Antibody mutants against the NIPSNAP domain-containing protein

Target, NIPSNAP domain-containing protein from Alphaproteobacteria (possibly one domain of it): MTLSAISRYRGGAIDEVAPLARTLKGIYLKYGVGYRLSRFQTGPNEGEWLVIVTYADATAYEKAQALLAQDLECQQVFIEIAKFAKRISREMVVDLDL
Starting antibody, with H: marking heavy-chain and L: light-chain residues, each chain numbered sequentially: VH: QVQLQESGPGLVKPSETLSLTCTVSGGSISSIAYSWGWIRQPPGKGLEWIGSILSIGHTEYNPSLKSRVTISVDTSKNQFSLKMNSMTAADTAVYYCARRRAMDFDRDDSPAAWGFGYWGQGTLVTVSS VL: QSALTQPPSVSGAPGQRVAISCTGSSANIGRYGNVHWYQQLPRTAPKLLIYGNNKRASGVPDRFSGSQSGTSASLVITGLQPEDEADYFCQSYDSRLKSLVFGTGTKVTVL

In silico complex, binder last:
């Protein structure tokens, strides 16, 4: 079953976020991992960033986490993000193939 | 406390392959919290990162050296190794093994990248006829 | 050309302040401002001194401090002591070279 990590971030203007997100998407693609960035337009989280990272299954998730943790540029990107944004939540979801 | 120790030949002939081993004690190489690196220092010169490995076998290499470098891990012996092909006089250096923290995405706080916190003593490798 | 350039040497009397510059580019320090510093005593392995621009490694005295701005970083030693005589290297990631890179090194001499 497909797994996704859903993260909310607060902070960062689009011109700060977009270049880092493009770099991060390219890094995730190198390891076969799906990456999508959205922004909440309404509701209690309006203005926050929504990051959805998709893994083929639980085994793919564990392998990808280890590989990304060592990736030198991935580390640098998250250090830069931490300068202007804060992760509010991170949750794992399982896609129901209905 | 973690300790790292390099071992291997101190003399290598030109065009031959260098083979070094780093033995880890006081800690486990199997932990995915750390990556294990090789760094070299030519006499009187600065430091050059060669590459790093995770216990699961994934490697990152300095692109300028990648074509002739292989790093491997043997978790049963708590060791990781360096092989470097086609050695020349320019490869004469002190070779260090070292440990660096890996990033952890599941933590609540912001990730941090650390430098190389633990180093072996280094071993001089001379490339000479 | 080295990706990170440092002065070859600096010197000071005991008790003085010395500063070591690490000059990079938009491909390294200017792109990802995350600089580490190492101390290397004669005939020994490097030892991590400062990480993440300004955080001291365990056991490092507070007379050592680091900073980063733009494409450059600095290591400052206040209250210079004889045991501070060593080589000092900065280190960062270079996105053009796709490699960890170390500075050219600075020898600190205590007069």
């Amino acid at each position: 079953m497909t797994l996704s990590a859903i993260s909310r971030y607060r902070g960062g203007a689009i011109d700060e976020v977009a270049p880092l997100a493009r770099t991060l998407k390219g890094i995730y693609l190198k390891y076969g991992v799906g990456y999508r960035l959205s922004r909440f337009q309404t509701g209690p989280n309006e203005g926050e960033w929504l990051v959805i990272v998709t893994y083929a299954d639980a085994t793919a998730y564990e392998k990808a986490q280890a590989l990304l943790a060592q990736d030198l540029e991935c580390q640098q990107v998250f250090i830069e993000i931490a300068k202007f944004a804060k992760r509010i939540s991170r949750e794992m979801v399982v896609d129901l193939d209905l | 406390q973690v300790q790292l120790q390099e071992s291997g030949p101190g003399l290598v002939k030109p065009s031959e392959t260098l083979s070094l081993t780093c033995t880890v004690s006081g800690g486990s190489i199997s932990s995915i919290a750390y990556s294990w690196g090789w760094i070299r220092q030519p006499p009187g010169k600065g430091l050059e990162w060669i590459g790093s490995i995770l216990s699961i076998g994934h490697t990152e290499y300095n692109p300028s050296l990648k074509s002739r470098v292989t790093i491997s891990v043997d978790t049963s012996k708590n060791q990781f190794s360096l092989k470097m092909n086609s050695m020349t006089a320019a490869d004469t250096a002190v070779y260090y093994c070292a440990r660096r923290r890996a990033m952890d995405f599941d933590r609540d706080d912001s990730p941090a990248a650390w430098g190389f916190g633990y180093w072996g003593q280094g071993t001089l490798v001379t490339v000479s006829s | 050309q080295s990706a990170l350039t440092q002065p070859p040497s600096v010197s000071g009397a005991p008790g003085q302040r010395v500063a070591i510059s690490c000059t990079g580019s938009s491909a390294n320090i200017g792109r990802y401002g995350n600089v580490h510093w190492y101390q290397q005593l004669p005939r020994t392995a490097p030892k991590l001194l400062i990480y993440g621009n300004n955080k001291r490694a365990s056991g490092v005295p507070d007379r050592f401090s680091g900073s980063q701005s733009g494409t450059s970083a600095s290591l400052v030693i206040t209250g210079l002591q004889p045991e501070d005589e060593a080589d000092y290297f900065c280190q960062s990631y270079d996105s053009r070279l796709k490699s960890l890179v170390f500075g050219t090194g600075t020898k600190v001499t205590v007069l």
The structures and the outcomes below are all computed predictions of interface quality; no experiment stands behind them.

1. Is binding impaired by L:Gly33Ser/L:Tyr93Asn? The reference, meaning the best design so far, is here the starting antibody. In its first light-chain loop (CDR-L1), the backbone of L:Gly33 hydrogen-bonds to target Glu80 and Lys83. In CDR-L3, L:Tyr93 packs against target Leu72, Glu73 and Gln76.
Result: Yes, predicted binding is impaired, and the reference stays. The pose shifts. L:Ser33 now hydrogen-bonds to Gln76 instead, while L:Asn93 keeps only Leu72. Asparagine is smaller than tyrosine and lacks its ring, which may explain the lost packing.

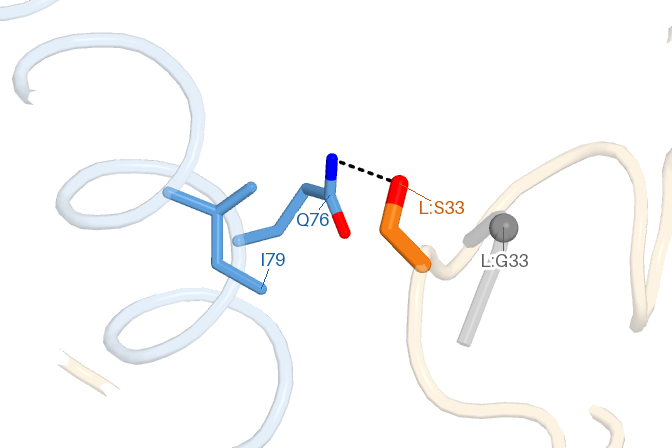
L:Gly33Ser with target residues Gln76 and Ile79, the old binder laid onto the new pose; old side chain gray, new one orange, target residues blue. These views use one predicted model apiece and draw its polar contacts as dashes; the discussion ignores those that don't recur across predictions.

2. Should H:Ile53Tyr/H:Arg100Tyr be avoided? H:Ile53, in CDR-H2, only grazes target Gln70. H:Arg100, in CDR-H3, hydrogen-bonds to target Gln75.
Result: Not necessarily; the mutant is predicted to be about neutral, so the reference is kept. H:Tyr100 retains the hydrogen bond to Gln75 and adds packing on Gln75 and Leu72, while H:Tyr53 still makes only slight contact. Elsewhere, L:Arg31 loses its salt bridge with target Glu73. Gains and losses possibly offset each other.

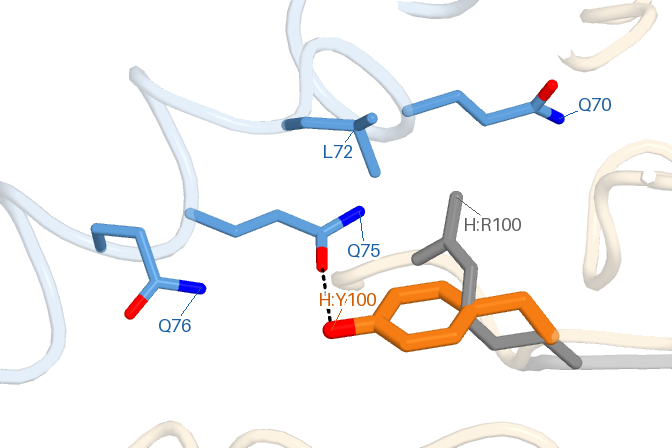
H:Arg100Tyr with target residues Gln70, Leu72, Gln75 and Gln76.

3. Does L:Gly33Trp/L:Tyr93Ile make this binder a better binder? L:Gly33 offers backbone hydrogen bonds to target Glu80 and Lys83, and L:Tyr93 lies against Leu72, Glu73 and Gln76.
Result: No, a much worse one by prediction, and the reference is unchanged. The model cannot place this mutant reliably, so its new contacts are not worth reading. Tryptophan is far bulkier than glycine and isoleucine lacks tyrosine's ring; either change could be harmful, and the pair does not say which matters more.

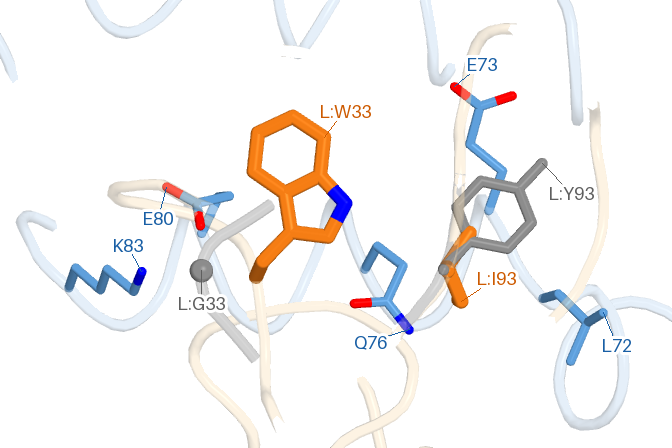
L:Gly33Trp and L:Tyr93Ile with target residues Leu72, Glu73, Gln76, Glu80 and Lys83, the mutant laid onto the earlier design's pose.

4. Predict the consequence of H:Leu54Ile/H:Glu60Gln for target engagement. Both residues sit in CDR-H2. H:Leu54 packs on target Ala66 and Gln70. H:Glu60 packs on Gln70, but its negative charge lies close to that of target Asp71.
Result: Probably stronger engagement, so this mutant becomes the reference. H:Ile54 keeps the same two contacts. The side chain of H:Gln60 hydrogen-bonds to the target backbone at Gln70 and Leu72, and also packs on Leu72. Glutamine is neutral, so relief from the like charge of Asp71 likely contributes, although the two substitutions were not separated.

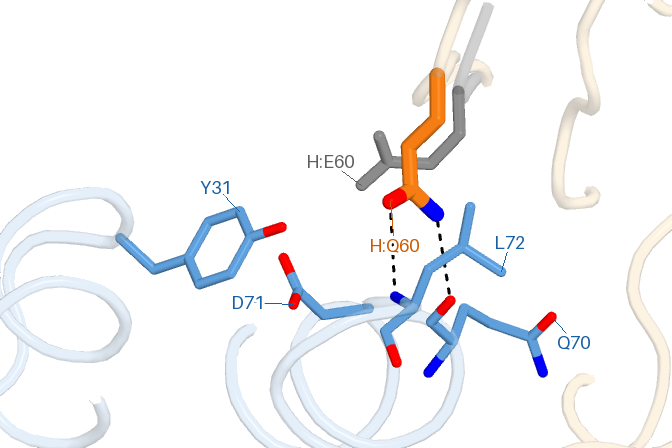
H:Glu60Gln with target residues Tyr31, Gln70, Asp71 and Leu72.

5. Is binding impaired by H:Asp109Glu/L:Gly33Asp? H:Asp109, in CDR-H3, has no steady contact with the target. L:Gly33 contributes its backbone hydrogen bonds to target Glu80 and Lys83.
Result: Yes, severely impaired by prediction; the reference stands. H:Glu109 still touches nothing steadily. L:Asp33 forms a salt bridge with Lys83 but brings its negative charge close to Glu80, and L:Tyr32 loses its packing on Val77. Repulsion from Glu80 may outweigh the new salt bridge.

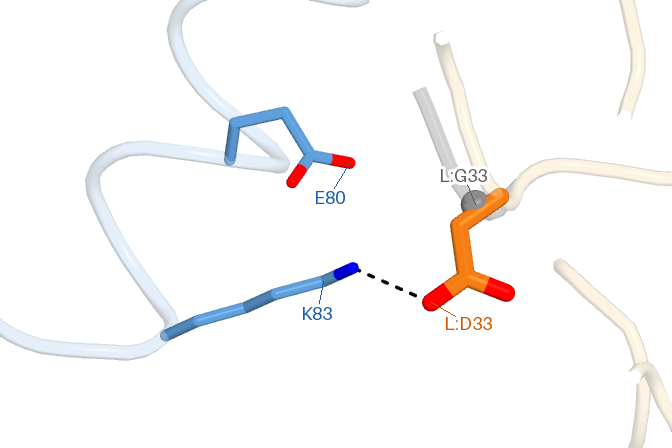
L:Gly33Asp with target residues Glu80 and Lys83.

6. Should H:Ile32Leu/H:Trp114Phe be avoided? H:Ile32, in CDR-H1, makes only passing contact with target Gln70. H:Trp114, in CDR-H3, has no steady target contact.
Result: No, the pair is predicted to improve binding, and it is carried forward as the new reference. H:Leu32 now packs on target Ala66, a small nonpolar residue that suits a greasy side chain. H:Phe114 still has no steady contact, so the contacts offer no account of its share.

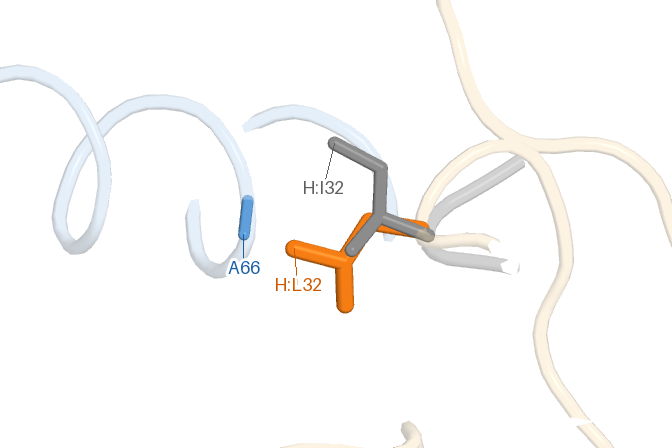
H:Ile32Leu with target residue Ala66.

7. Does H:Phe105Leu/L:Tyr93Leu make this binder a better binder? H:Phe105, in CDR-H3, packs on target Gln65, Leu68, Ala69 and Phe78, and its backbone hydrogen-bonds to Arg87. L:Tyr93 packs on Leu72, Glu73 and Gln76.
Result: No, a far worse one is predicted, and the reference remains. H:Leu105 keeps the backbone bond but packs only on Leu68 and Phe78. L:Leu93 keeps Leu72 and Gln76 but loses Glu73. Leucine is smaller than either aromatic residue, which probably costs packing at both sites.

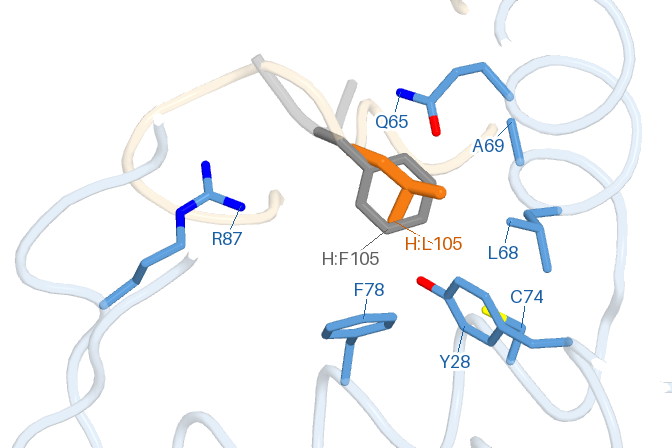
H:Phe105Leu with target residues Tyr28, Gln65, Leu68, Ala69, Cys74, Phe78 and Arg87.

8. Predict the consequence of H:Phe105Ile/H:Asp108Pro for target engagement. H:Phe105 has the packing and backbone hydrogen bond just described. H:Asp108, also in CDR-H3, merely brushes target Arg87.
Result: Probably much weaker engagement, so the reference holds. H:Ile105 still packs on Gln65, Leu68 and Phe78, but loses Ala69 and the backbone bond to Arg87. H:Pro108 gains packing on Phe78 and Arg87, evidently without compensating. The smaller, ringless isoleucine may fill this site less well than phenylalanine.

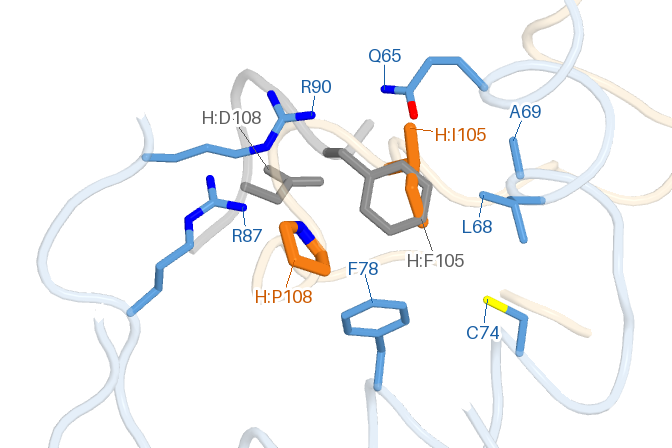
H:Phe105Ile and H:Asp108Pro with target residues Gln65, Leu68, Ala69, Cys74, Phe78, Arg87 and Arg90.

9. Is binding impaired by H:Asp106Tyr/H:Ala112Trp? Both sit in CDR-H3. H:Asp106 forms a salt bridge with target Arg90, and H:Ala112 scarcely reaches Ile79.
Result: Yes, predicted binding is impaired, and the reference is retained. H:Tyr106 hydrogen-bonds to target Tyr61 and packs on Arg90, while H:Trp112 packs on Ile79. Added contact does not rescue the pair. Tyrosine carries no negative charge to pair with Arg90, which is a likely part of the cost.

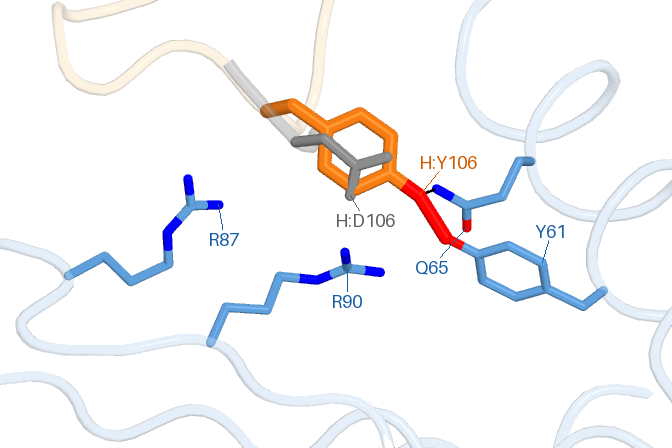
H:Asp106Tyr with target residues Tyr61, Gln65, Arg87 and Arg90.

10. Should H:Phe105Tyr/H:Pro111Arg be avoided? H:Phe105 packs on target Gln65, Leu68, Ala69 and Phe78, with a backbone hydrogen bond to Arg87. H:Pro111, further along CDR-H3, packs on Phe78.
Result: Yes, predicted binding drops, and the reference stays in place. H:Tyr105 makes only fleeting contact with Gln65, Arg87 and Arg90, and H:Arg111 has no steady contact at all. Tyrosine keeps the ring but adds a polar hydroxyl, and arginine adds charge; both may fit poorly beside nonpolar target residues.

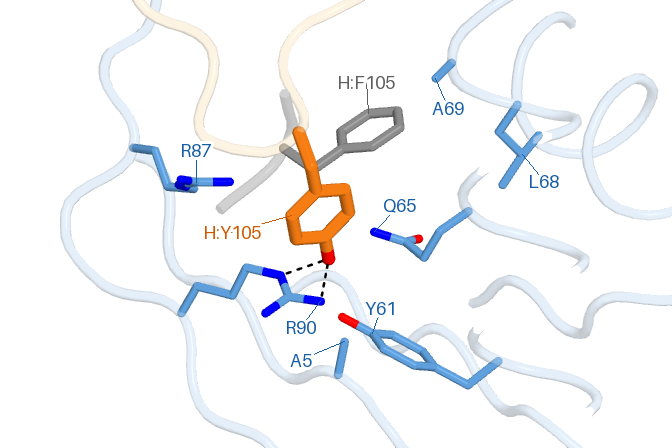
H:Phe105Tyr with target residues Ala5, Tyr61, Gln65, Leu68, Ala69, Arg87 and Arg90.

11. Does H:Gln60Lys/L:Lys98Arg make this binder a better binder? The side chain of H:Gln60 hydrogen-bonds to Gln70 and to the target backbone at Gln70 and Leu72, and packs on Leu72. L:Lys98, in CDR-L3, touches target Glu73 only lightly.
Result: No, a far worse one is predicted; the reference does not change. H:Lys60 loses all those contacts and places its positive charge near target Lys30, a probable source of repulsion. L:Arg98 has no steady contact.

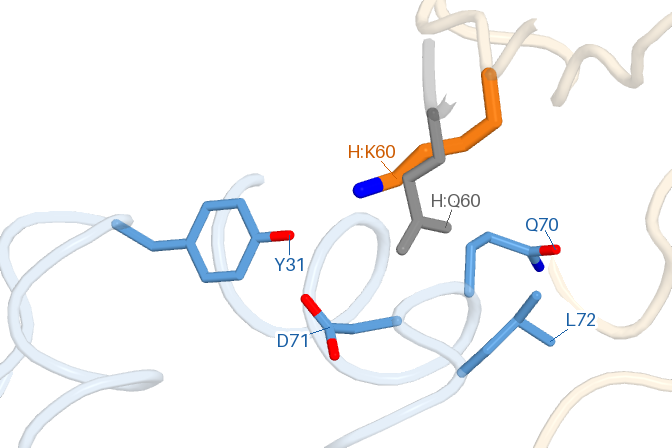
H:Gln60Lys with target residues Tyr31, Gln70, Asp71 and Leu72.

12. Predict the consequence of H:Arg100Leu/L:Asn34Trp for target engagement. H:Arg100 hydrogen-bonds to target Gln75. L:Asn34, in CDR-L1, hydrogen-bonds to Gln76 and packs on Ile79.
Result: Probably much weaker engagement, leaving the reference as it was. H:Leu100 has no steady contact; its side chain cannot hydrogen-bond, which likely explains the loss of Gln75. L:Trp34 keeps both of asparagine's contacts, yet neighboring L:Gly33 loses its backbone bond to Glu80 and L:Tyr32 its packing on Val77.

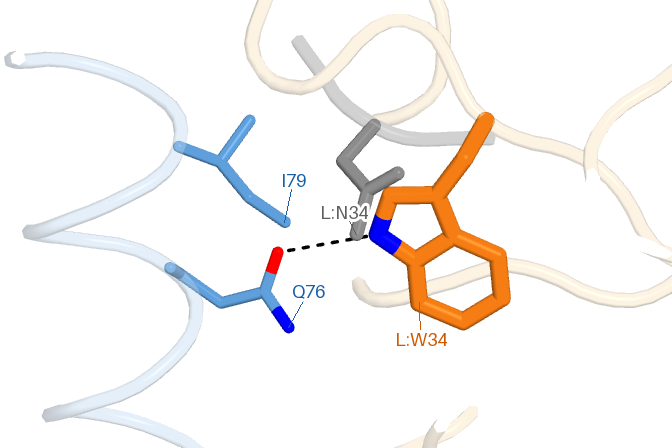
L:Asn34Trp with target residues Gln76 and Ile79.

13. Is binding impaired by L:Arg31Ser/L:Ala57Pro? L:Arg31, in CDR-L1, lightly touches target Thr23, Glu73 and Glu80. L:Ala57, in CDR-L2, has no steady contact.
Result: Yes, predicted binding is strongly impaired, and the reference is kept. L:Ser31 makes only weak contact with Glu80 and Lys83, and L:Tyr32 loses both its hydrogen bond to and its packing on Glu73. Losing a positive charge near acidic residues may hurt, but the contacts do not fully explain so large a drop. L:Pro57 still touches nothing steadily.

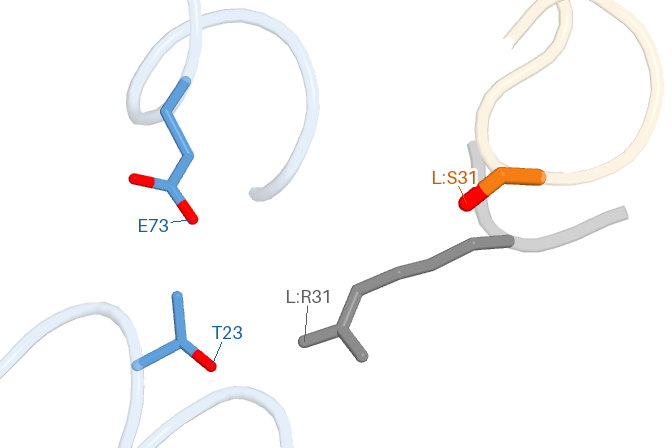
L:Arg31Ser with target residues Thr23 and Glu73.

14. Should H:Ala113Lys/L:Asn34Gln be avoided? H:Ala113, in CDR-H3, packs on target Gln75. L:Asn34 hydrogen-bonds to Gln76 and packs on Ile79.
Result: Yes, predicted binding drops sharply; the reference survives. H:Lys113 has no steady contact. L:Gln34 packs on Gln76 and Ile79 but no longer hydrogen-bonds, and L:Gly33 loses its backbone bond to Glu80. Glutamine is polar like asparagine but longer, so size may matter here.

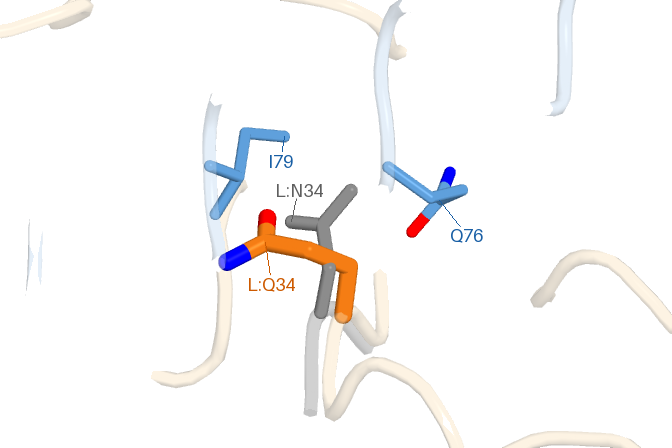
L:Asn34Gln with target residues Gln76 and Ile79.

15. Does H:Ile54Leu/L:Asn34Tyr make this binder a better binder? H:Ile54 packs on target Ala66 and Gln70, while L:Asn34 holds Gln76 and Ile79 as before.
Result: No, a much worse one by prediction, and the reference persists. The predicted placement is too uncertain to interpret contacts. Leucine occupied position 54 in the starting antibody, so the bulkier tyrosine at 34 is a plausible culprit, though unproven.

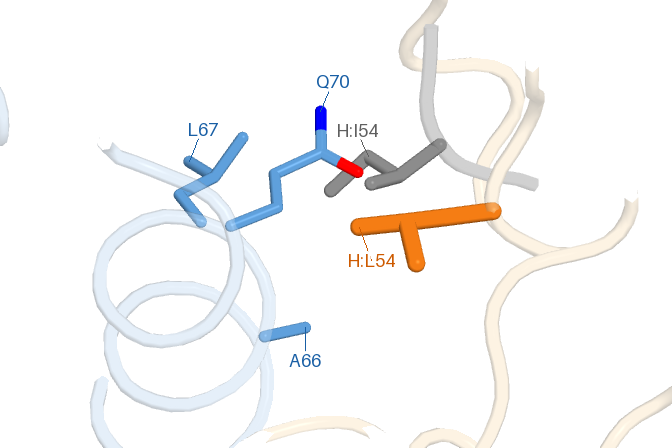
H:Ile54Leu with target residues Ala66, Leu67 and Gln70.

16. Predict the consequence of H:His58Asn/L:Tyr93Gly for target engagement. H:His58, in CDR-H2, packs on target Leu67. L:Tyr93 packs on Leu72, Glu73 and Gln76.
Result: Probably far weaker engagement, so the reference is not replaced. Again the model settles on no trustworthy placement. Glycine has no side chain to supply tyrosine's packing, a likely contributor; the share of H:His58Asn remains unknown.

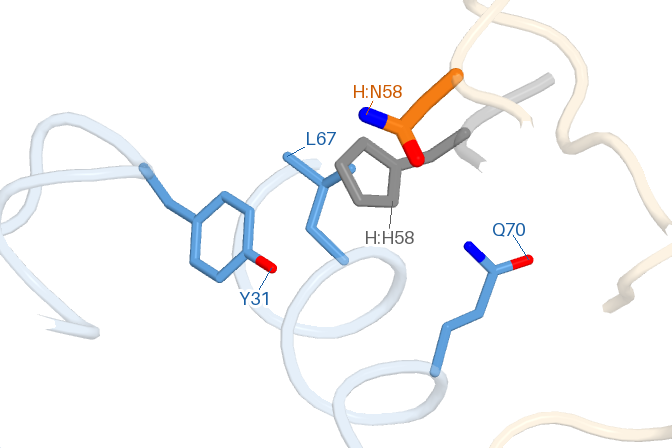
H:His58Asn with target residues Tyr31, Leu67 and Gln70.

17. Is binding impaired by H:Met103Ala/L:Asn34Phe? H:Met103, in CDR-H3, shares a backbone-to-backbone hydrogen bond with target Ala69 and packs on Ala69, Cys74, Gln75 and Phe78. L:Asn34 contacts Gln76 and Ile79.
Result: Yes, heavily impaired by prediction, and the reference stays. No dependable pose emerges. Alanine is much smaller than methionine, and phenylalanine cannot offer asparagine's side-chain hydrogen bonding; both losses may count.

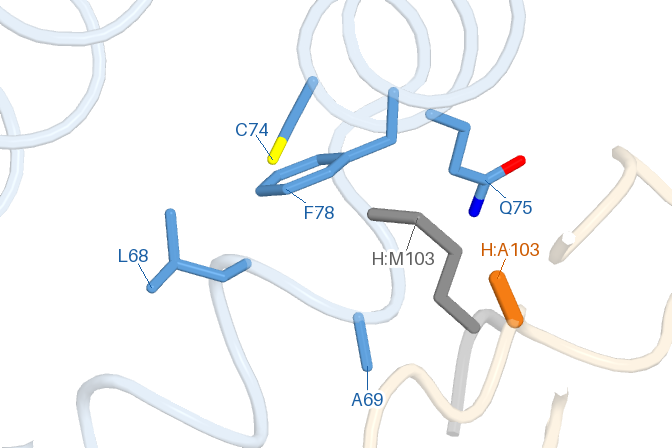
H:Met103Ala with target residues Leu68, Ala69, Cys74, Gln75 and Phe78.

18. Should H:Arg100His/L:Gly33Ser be avoided? H:Arg100 hydrogen-bonds to target Gln75, and the backbone of L:Gly33 to Glu80 and Lys83.
Result: Yes, predicted binding falls steeply, and the reference is unchanged. H:His100 has no steady contact, and L:Ser33 only skims Ile79. H:Phe114 gains packing on Gln70 and Leu72, but L:Tyr32 loses its hydrogen bond to Glu73. Histidine is shorter than arginine, which may put Gln75 out of reach.

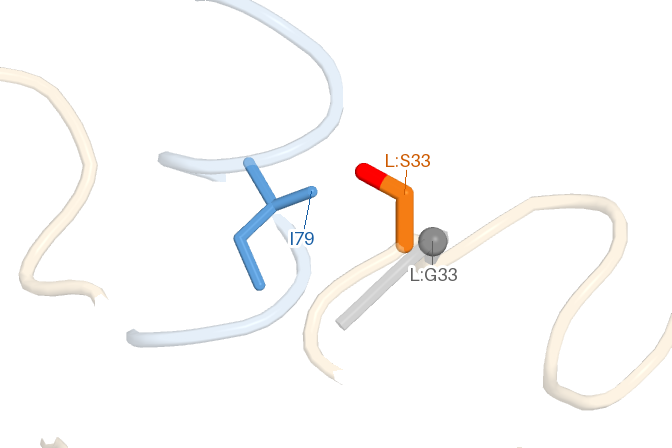
L:Gly33Ser with target residue Ile79, the old binder laid onto the new pose.

The overall best is therefore the mutant carrying H:Ile32Leu, H:Leu54Ile, H:Glu60Gln and H:Trp114Phe, predicted to be far better than the starting antibody.
Final antibody: VH: QVQLQESGPGLVKPSETLSLTCTVSGGSISSLAYSWGWIRQPPGKGLEWIGSIISIGHTQYNPSLKSRVTISVDTSKNQFSLKMNSMTAADTAVYYCARRRAMDFDRDDSPAAFGFGYWGQGTLVTVSS VL: QSALTQPPSVSGAPGQRVAISCTGSSANIGRYGNVHWYQQLPRTAPKLLIYGNNKRASGVPDRFSGSQSGTSASLVITGLQPEDEADYFCQSYDSRLKSLVFGTGTKVTVL

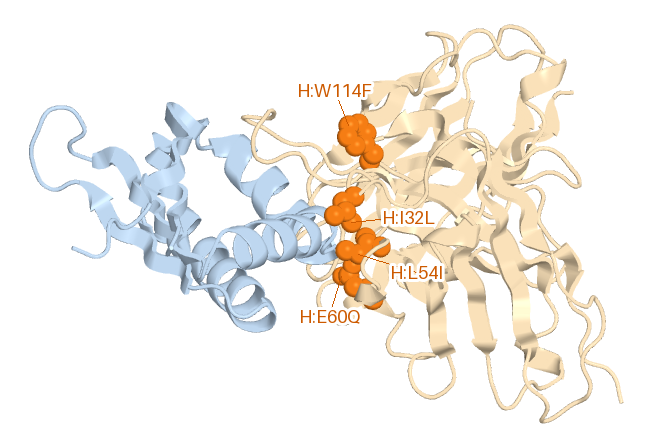
The whole final complex, target pale blue and binder pale orange, with side chains that differ from the start shown as orange spheres.

What does this target want from a binder? The predictions favor a CDR-H3 that keeps phenylalanine at H:105, since leucine, isoleucine and tyrosine all accompany losses. They also favor methionine at H:103 for packing, and a negative charge at H:106 to pair with Arg90. At H:100 a side chain that hydrogen-bonds to Gln75 seems useful: arginine does so, and tyrosine did in a neutral pair, whereas leucine and histidine did not.

In CDR-H2, a neutral, hydrogen-bonding glutamine at H:60 looks better suited than glutamate, near Asp71, or lysine, near Lys30. Small nonpolar contacts with Ala66, from H:Leu32 and H:Ile54, fit the best design.

On the light chain, the predictions favor glycine at L:33, asparagine at L:34 and tyrosine at L:93; every replacement tried there came in a losing pair. Avoid adding bulk or negative charge at L:33, and do not count on one new salt bridge or extra packing to repay lost contacts. Most substitutions were tested in pairs, so these single-position lessons remain tentative.